# Substitutions in a minibinder against Siphonobacter cytochrome c

Target, cytochrome c from Siphonobacter: MNKTLLPLLGLVAALFVGTDASAQSKTDPPAEIKALLEKNICLTCHKVNERLVGPAYTDVAKKKYKPEQIVELIYKPKPSNWPGYPPMAPMTQVPKEDAMKIAKWIVSLNAPAKKK

Starting minibinder, 66 residues: SSEEEREELERLIFAASIIAEAFENHPEYKTPGQIKAFKDFLEKVAEKFEDEEEGEEFKKFMLSFL

Predicted structure:
């Protein structure tokens, strides 16, 4: 069933199909972070909680990088860190302030580590 | 939806172009492992083409940058 091909009558069906996906999203980025991800072309290769071209951001968070490490990897990727994925292009045009905000948000996705 | 699938394919083609440019601008990325991962990615993208011949042409084109 195509979500966009049944526009007005299918809006009810498409809305329900969309809502069953929305029940699972607990890690949607805040609006500011989403805007930074879109502005800097990150979502072409990344999704938050599943693989697209590069690793999911939740998988990046599981590496337990510090924010500064993620910023460095945005500018100077190390493809050997992610065997089985294509290389990430160095994103030298991303402002450092944007990169740091994105990096801190990625680190925040690793919620279970605070108890120990 | 077929429109959603077409948009996904277009994004993946764009992603392939970004990676190909990264290989061109950063020859140190051309390790056997990174090349294999790119080829595996291109295979998955090619499978999303409705026309199998177009998918094969896409792969050939992207691999020409290696």
């Amino acid at each position: 069933m195509n979500k966009t091909l049944l526009p007005l009558l299918g809006l009810v069906a498409a809305l329900f199909v969309g809502t069953d996906a929305s029940a699972q999203s607990k890690t949607d980025p805040p609006a500011e972070i989403k805007a930074l991800l879109e502005k800097n072309i990150c979502l072409t290769c990344h999704k938050v909680n599943e693989r697209l071209v590069g690793p999911a951001y939740t998988d990046v968070a599981k590496k337990k990088y510090k924010p500064e490490q993620i910023v460095e990897l945005i500018y100077k990727p190390k493809p050997s860190n992610w065997p089985g994925y294509p290389p990430m292009a160095p994103m030298t045009q991303v402002p450092k302030e944007d990169a740091m905000k994105i990096a801190k948000w990625i680190v925040s996705l690793n919620a279970p580590a605070k108890k120990k | 939806s077929s429109e959603e699938e077409r948009e996904e394919l277009e994004r993946l083609i764009f992603a392939a172009s970004i990676i190909a440019e990264a290989f061109e601008n950063h020859p140190e990325y051309k390790t056997p492992g990174q090349i294999k991962a790119f080829k595996d990615f291109l295979e998955k993208v090619a499978e999303k083409f409705e026309d199998e011949e177009e998918g094969e042409e896409f792969k050939k084109f992207m691999l020409s940058f290696l």

The site comprised the target's I41–K47 stretch, its L52 and V53, and a proline-rich, mostly looped segment from P77 to P90. From the binder's helix 1, L12 met target L52, F14 met T44, I19 and F23 lay against the P86–P87 pair, and A22 touched A89. Binder loop residues H26 and Y29 reached P90, while helix 2 presented Q34, A37 and F41.

All structures and binding effects here are computed predictions, and none should be taken for an experimental result. Each mutant was made from, and compared with, the working design, meaning the best one up to that point. Substitutions always refer to the binder.

## A15K + F38V

A15K + F38V gave a large predicted loss of binding. A15 in helix 1 had grazed target T44, C45 and V53, and F38 in helix 2 had grazed P86. The mutant could not be placed reliably, so its contacts are unknown. A long, charged lysine may not fit where alanine did, or the smaller valine may have weakened the binder's fold.

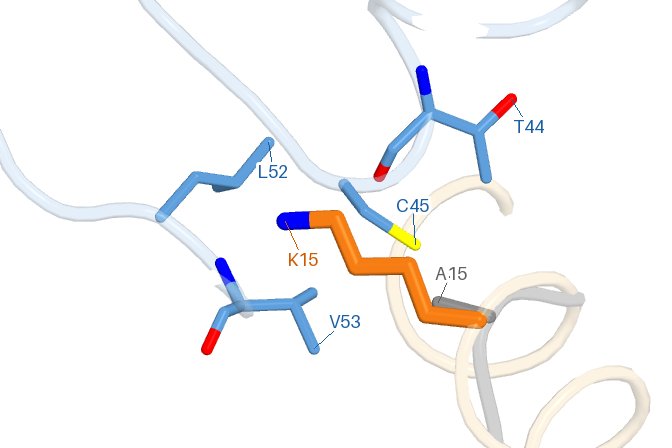
A15K overlaid on the earlier pose near target T44, C45 and V53, with the old side chain gray, the new one orange and target residues blue. Throughout, dashed lines are the polar contacts of just the one model drawn; the text counts only contacts that most of the models share.

## R11K + L12T

R11K + L12T left predicted binding essentially unchanged and was not kept. In a shifted pose, K11 in helix 1 hydrogen-bonded to the backbone of target L43 and rested against T44, which arginine had only brushed. Binder E8 also gained a salt bridge to target K47. The shorter T12, however, kept only faint contact with L52 and V53, so gains and losses may have cancelled.

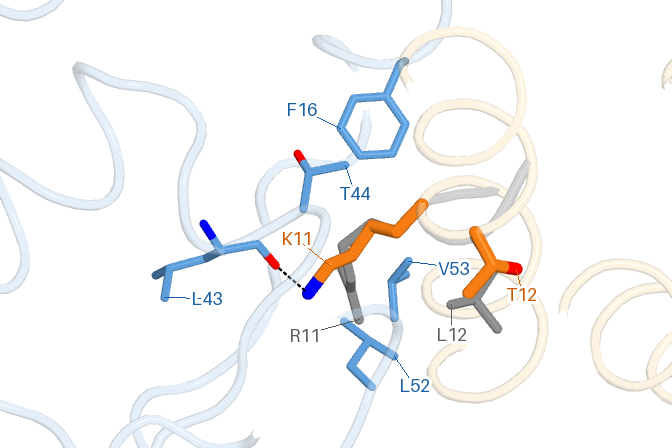
R11K + L12T near target L43, T44, L52 and V53, with the old binder overlaid on the new pose.

## A22M + F23M

Binding was predicted to diminish with A22M + F23M. In helix 1, A22 had touched target A89 and F23 had covered P87; the mutant had no trustworthy pose. Methionine may be too long for the first position, or a poor replacement for a flat aromatic ring against proline at the second.

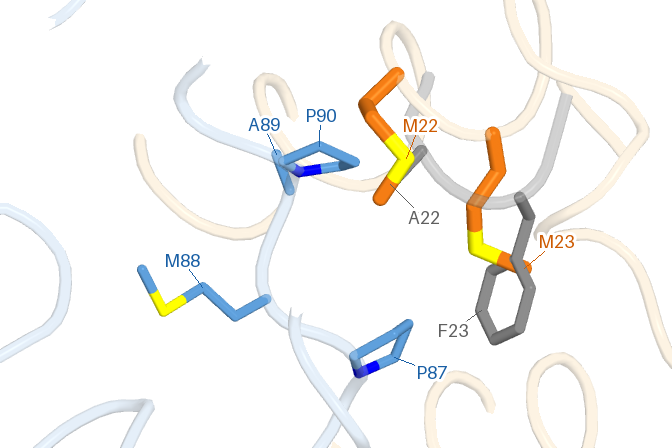
A22M + F23M beside target P87, M88, A89 and P90.

## I19M + F41A

I19M + F41A was computed to be strongly unfavorable. Binder I19 had contacted target P86 and P87, and F41 had contacted V53 and P86. No dependable pose emerged. Trading a branched side chain for a flexible one while removing an aromatic ring plausibly disrupted the nonpolar surface around P86.

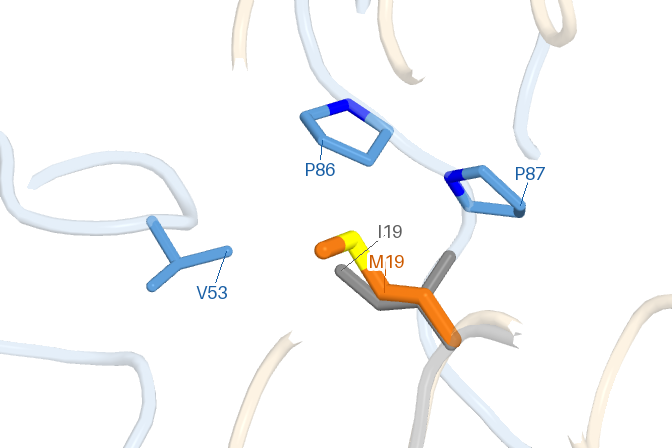
I19M overlaid on the earlier pose near target V53, P86 and P87.

## G33D + Q34K

G33D + Q34K brought a predicted gain and became the working design. In helix 2, G33 had made no lasting contact, whereas D33 lay against target P83 and hydrogen-bonded to the G84 backbone. Q34 had bonded to the backbone of P79 alone; K34 bonded to those of P79, W82 and Y85, and added P86 to its nonpolar contacts with P79 and P87. Elsewhere, binder R11 settled against target T44 and F41 lost P86.

Lysine's ammonium group can donate hydrogen bonds to several carbonyls at once, which probably suits this loop. Because the substitutions came together, their shares of the gain are unknown.

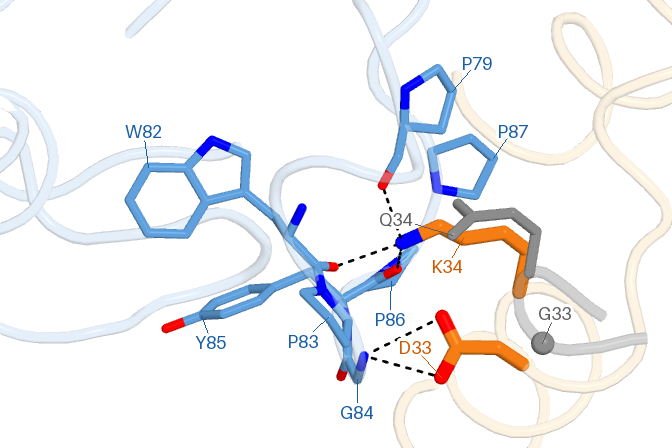
G33D + Q34K against target P79, W82, P83, G84 and Y85.

## I19T + D33G

I19T + D33G was predicted to diminish binding sharply. T19 only skimmed the target prolines P86 and P87, and restoring glycine at 33 removed the P83 contact and G84 hydrogen bond. The pose moved, with binder A15 and I18 meeting target T44 as R11 left it. Both the polar hydroxyl beside nonpolar rings and the missing aspartate could have contributed.

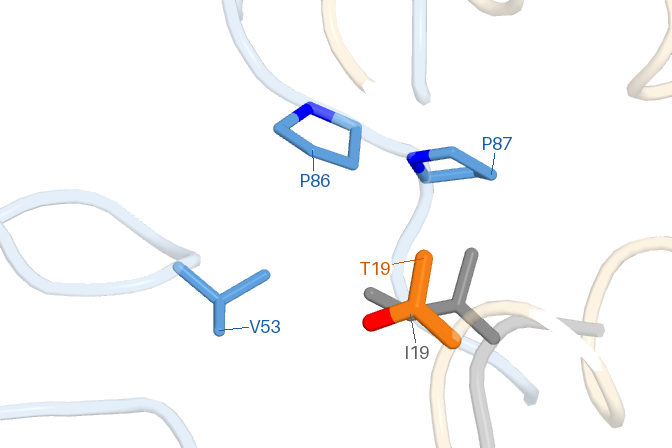
I19T near target V53, P86 and P87.

## R11Q + F14L

R11Q + F14L was computed to be neutral and was not carried forward. Q11 kept arginine's contact with target T44 and added a hydrogen bond to the L43 backbone. F14, which in the working design leaned on target I41, gave way to a leucine touching T44. This part of helix 1 appeared to accept more than one arrangement.

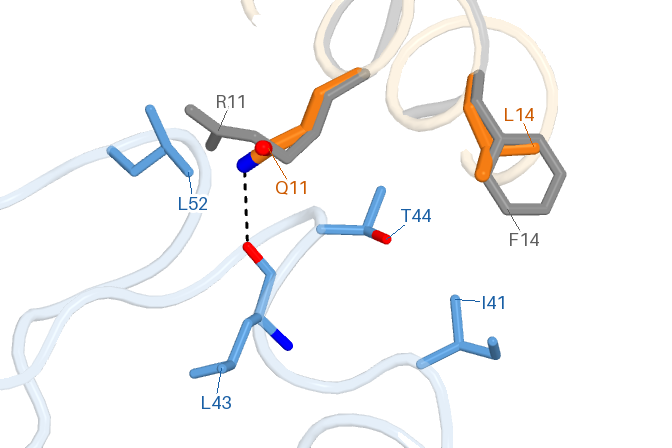
R11Q + F14L near target I41, L43 and T44, with the old binder overlaid on the new pose.

## F14L + I19A

A large predicted loss followed F14L + I19A. L14 again exchanged target I41 for T44, while A19 lost isoleucine's hold on P86 and P87. Since F14L had been tolerated in the previous mutant, I19A was the likelier cause: a single methyl group is probably too short to reach the prolines.

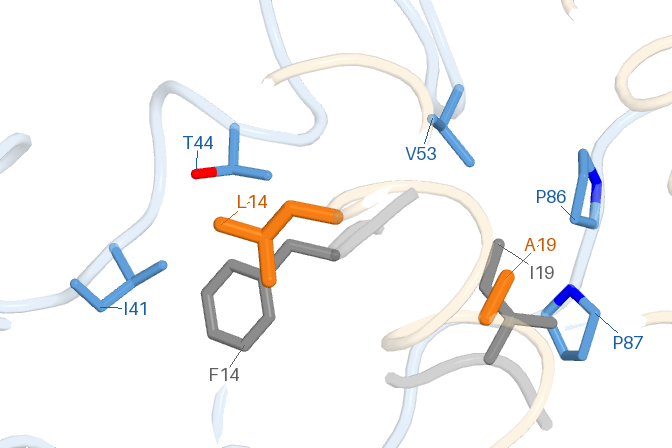
F14L + I19A near target I41, T44, P86 and P87.

## R11Q + A37L

For R11Q + A37L, the computed effect was heavily unfavorable. R11 had touched target T44, and A37 in helix 2 had nestled against G84, Y85 and P86. The mutant's placement was too uncertain to interpret. R11Q had been tolerated earlier, so suspicion falls on leucine, which probably needs more room than the target loop leaves at 37.

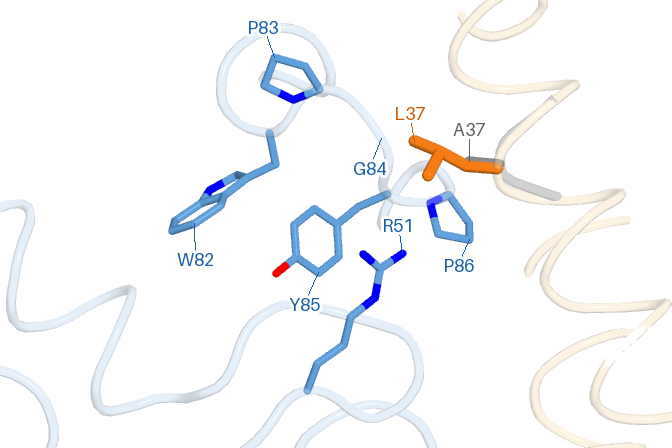
A37L overlaid on the earlier pose near target G84, Y85 and P86.

## I18L + F23Y

I18L + F23Y produced a steep predicted loss. In helix 1, I18 had lightly touched target I41, T44 and A89, and L18 still brushed the first two. Y23 lay against P87 as phenylalanine had. These small contact differences do not explain the result, but they show that conservative substitutions can be costly.

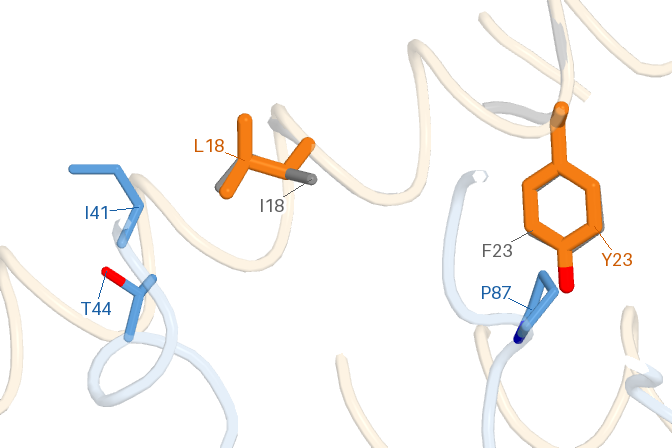
I18L + F23Y near target I41, T44 and P87, with the old binder overlaid on the new pose.

## I19V + E21G

I19V + E21G was predicted to boost binding, and both substitutions were carried forward. V19 preserved the contacts with target P86 and P87, and binder A15 gained one with T44. Neither glutamate nor glycine at 21 engaged the target consistently.

Valine keeps isoleucine's branched, nonpolar character with one carbon fewer, perhaps letting helix 1 sit closer. That would fit the poorer mutants carrying flexible methionine, polar threonine or short alanine here, although E21G may also have contributed.

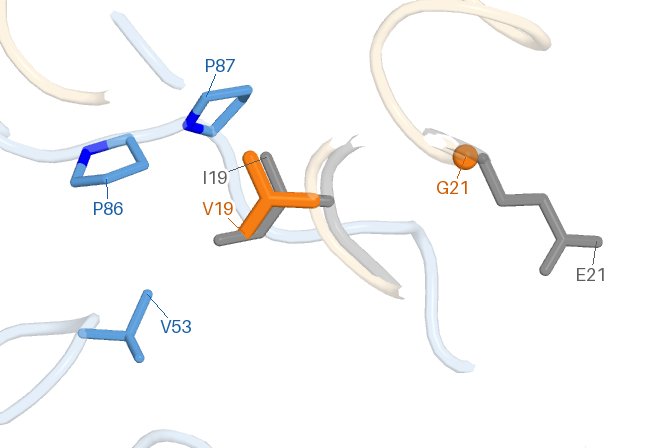
I19V + E21G, with target V53, P86 and P87.

## E7R + H26N

A predicted gain made E7R + H26N the next working design. Position 7 in helix 1 had no regular target contact before or after, and N26 in the loop touched target P90 just as histidine had. Binder R11 no longer rested against T44. The contacts leave the gain unexplained, and neither substitution can be credited alone.

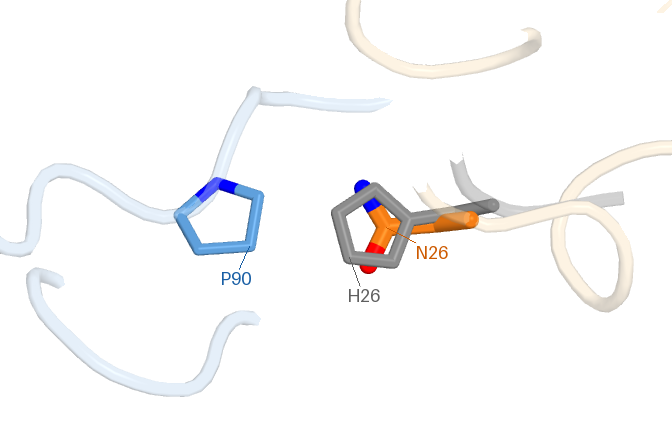
H26N beside target P90.

## L12A + K34N

L12A + K34N was computed to be unfavorable. A12 gave up leucine's faint contact with target L52. N34 kept only the P87 contact, losing all of lysine's backbone hydrogen bonds. As the pose shifted, binder D33 let go of P83 and G84, and R11 traded a bond to the L43 backbone for contact with T44. Asparagine is probably too short to reach the loop's carbonyls, though L12A may share the blame.

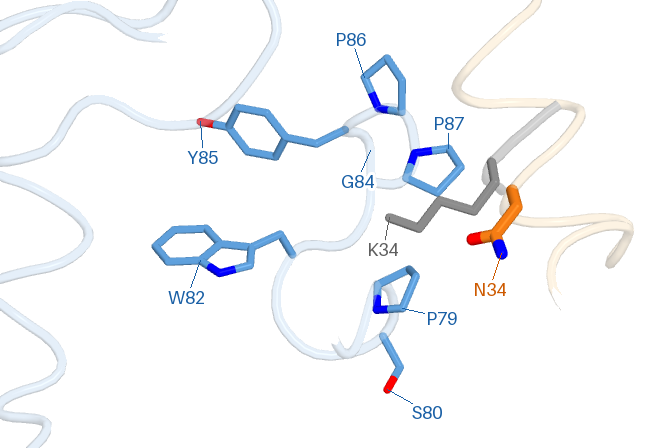
K34N near target P79, W82, Y85 and P87.

## D33E + K34H

With D33E + K34H came a large predicted loss. E33 still touched target P83 but no longer hydrogen-bonded to G84. H34 retained the P79 backbone bond and its contacts with P79 and P87, yet lost the bonds to W82 and Y85. Binder A37 also parted from G84. The loop seemed to require a particular reach and geometry, which keeping an acid at 33 and a hydrogen-bond donor at 34 did not supply.

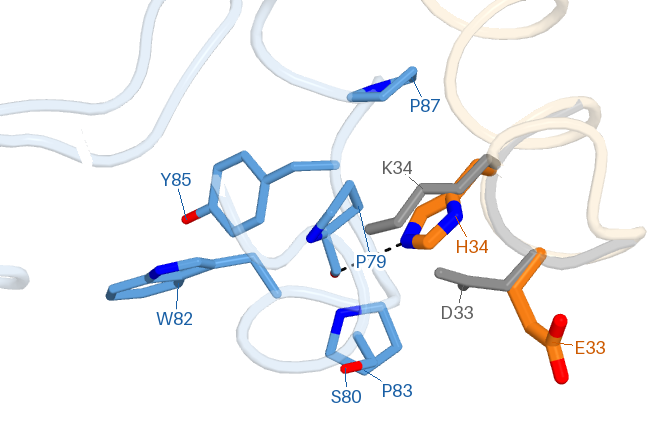
D33E + K34H near target P79, W82, P83 and Y85, with the old binder overlaid on the new pose.

## F14L + E52P

Predicted binding held about level with F14L + E52P, and the working design stayed. F14 by then touched both target I41 and T44, whereas L14 kept only T44. Binder position 52, in helix 3, made no sustained target contact as either residue. Proline can disrupt a helix, but no net cost appeared here.

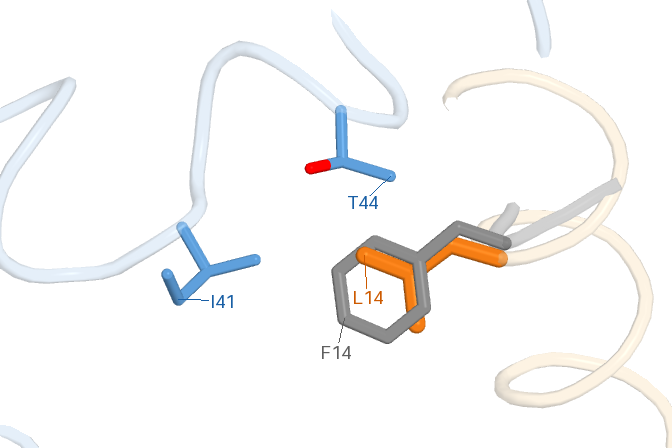
F14L beside target I41 and T44.

## F14L + S17R

F14L + S17R yielded neither a predicted gain nor a loss and was set aside. L14 again retained target T44 without I41, and position 17 in helix 1 stayed out of steady contact despite arginine's length. Binder R11 swapped its L43 hydrogen bond for contact with T44, suggesting that this bond was replaceable.

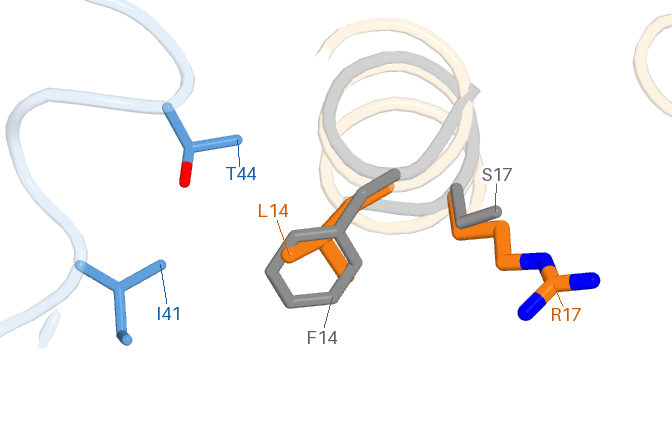
F14L + S17R, with target I41 and T44.

## F14L + K60E

F14L + K60E made no appreciable difference to computed binding and was not adopted. The leucine touched target T44 and missed I41, and the charge reversal in helix 3 neither made nor broke a lasting contact. Phenylalanine's extra reach to I41 seemed to be worth little.

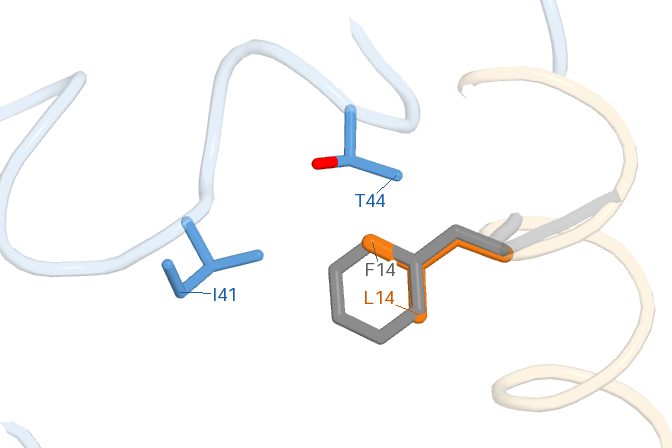
F14L near target I41 and T44.

## D33T + F41W

D33T + F41W was predicted to diminish binding greatly. T33 lost both the target P83 contact and the G84 hydrogen bond. W41 kept the V53 contact and added a hydrogen bond to the L52 backbone, while binder F38 gained contact with P86. Losing the aspartate may have outweighed these additions, although tryptophan's bulk could also have hurt.

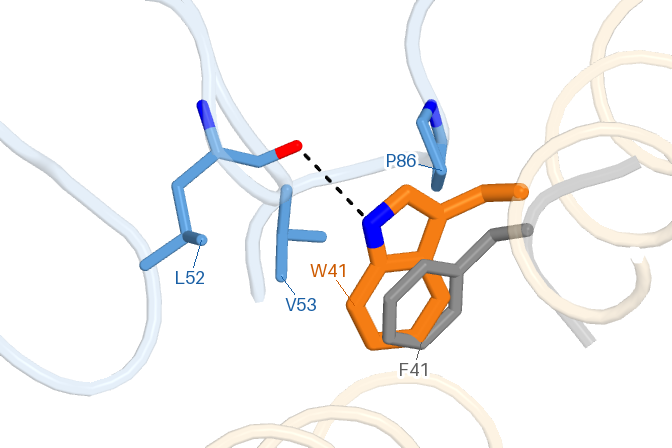
F41W near target L52, V53 and P86.

## The final design

The best design overall carried E7R + I19V + E21G + H26N + G33D + Q34K. It showed a large predicted gain over the start, and its interface was modelled with confidence.

Final sequence: SSEEERRELERLIFAASIVAGAFENNPEYKTPDKIKAFKDFLEKVAEKFEDEEEGEEFKKFMLSFL

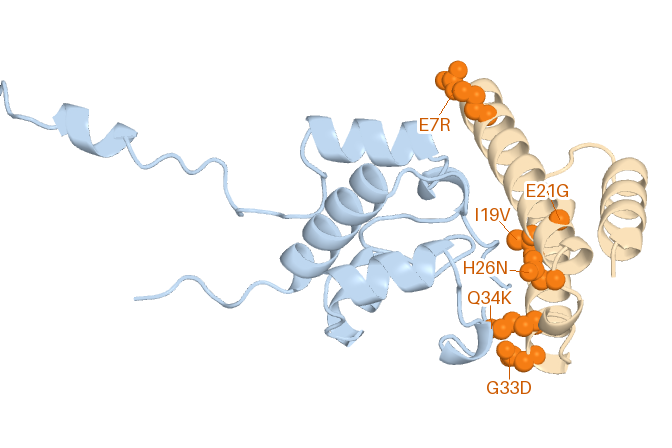
The whole final complex, with the target pale blue, the binder pale orange and side chains that differ from the start as orange spheres.

## What this target wants from a binder

The predictions favor a binder that grips the target's P79–P90 segment through both backbone hydrogen bonds and nonpolar contact. On helix 2, that means lysine at 34 to reach the backbones of P79, W82 and Y85, aspartate at 33 for P83 and G84, and a small residue at 37. On helix 1, it means a branched hydrophobic residue at 19, valine or isoleucine, against P86 and P87. Binder A22, F23, N26 and Y29 completed the cover of this segment, and F41 met target V53.

Near target I41–T44 the predictions were more permissive, accepting arginine, lysine or glutamine at binder position 11 and phenylalanine or leucine at 14.

They argue against replacing D33 or K34, placing alanine, threonine or methionine at 19, or enlarging A37. Mutants that enlarged A15 or A22, or replaced I18, F23, F38 or F41, also lost predicted binding. Every substitution was tested with a partner, so these warnings are inferences, best supported at 19, 33 and 34, where several mutants agreed.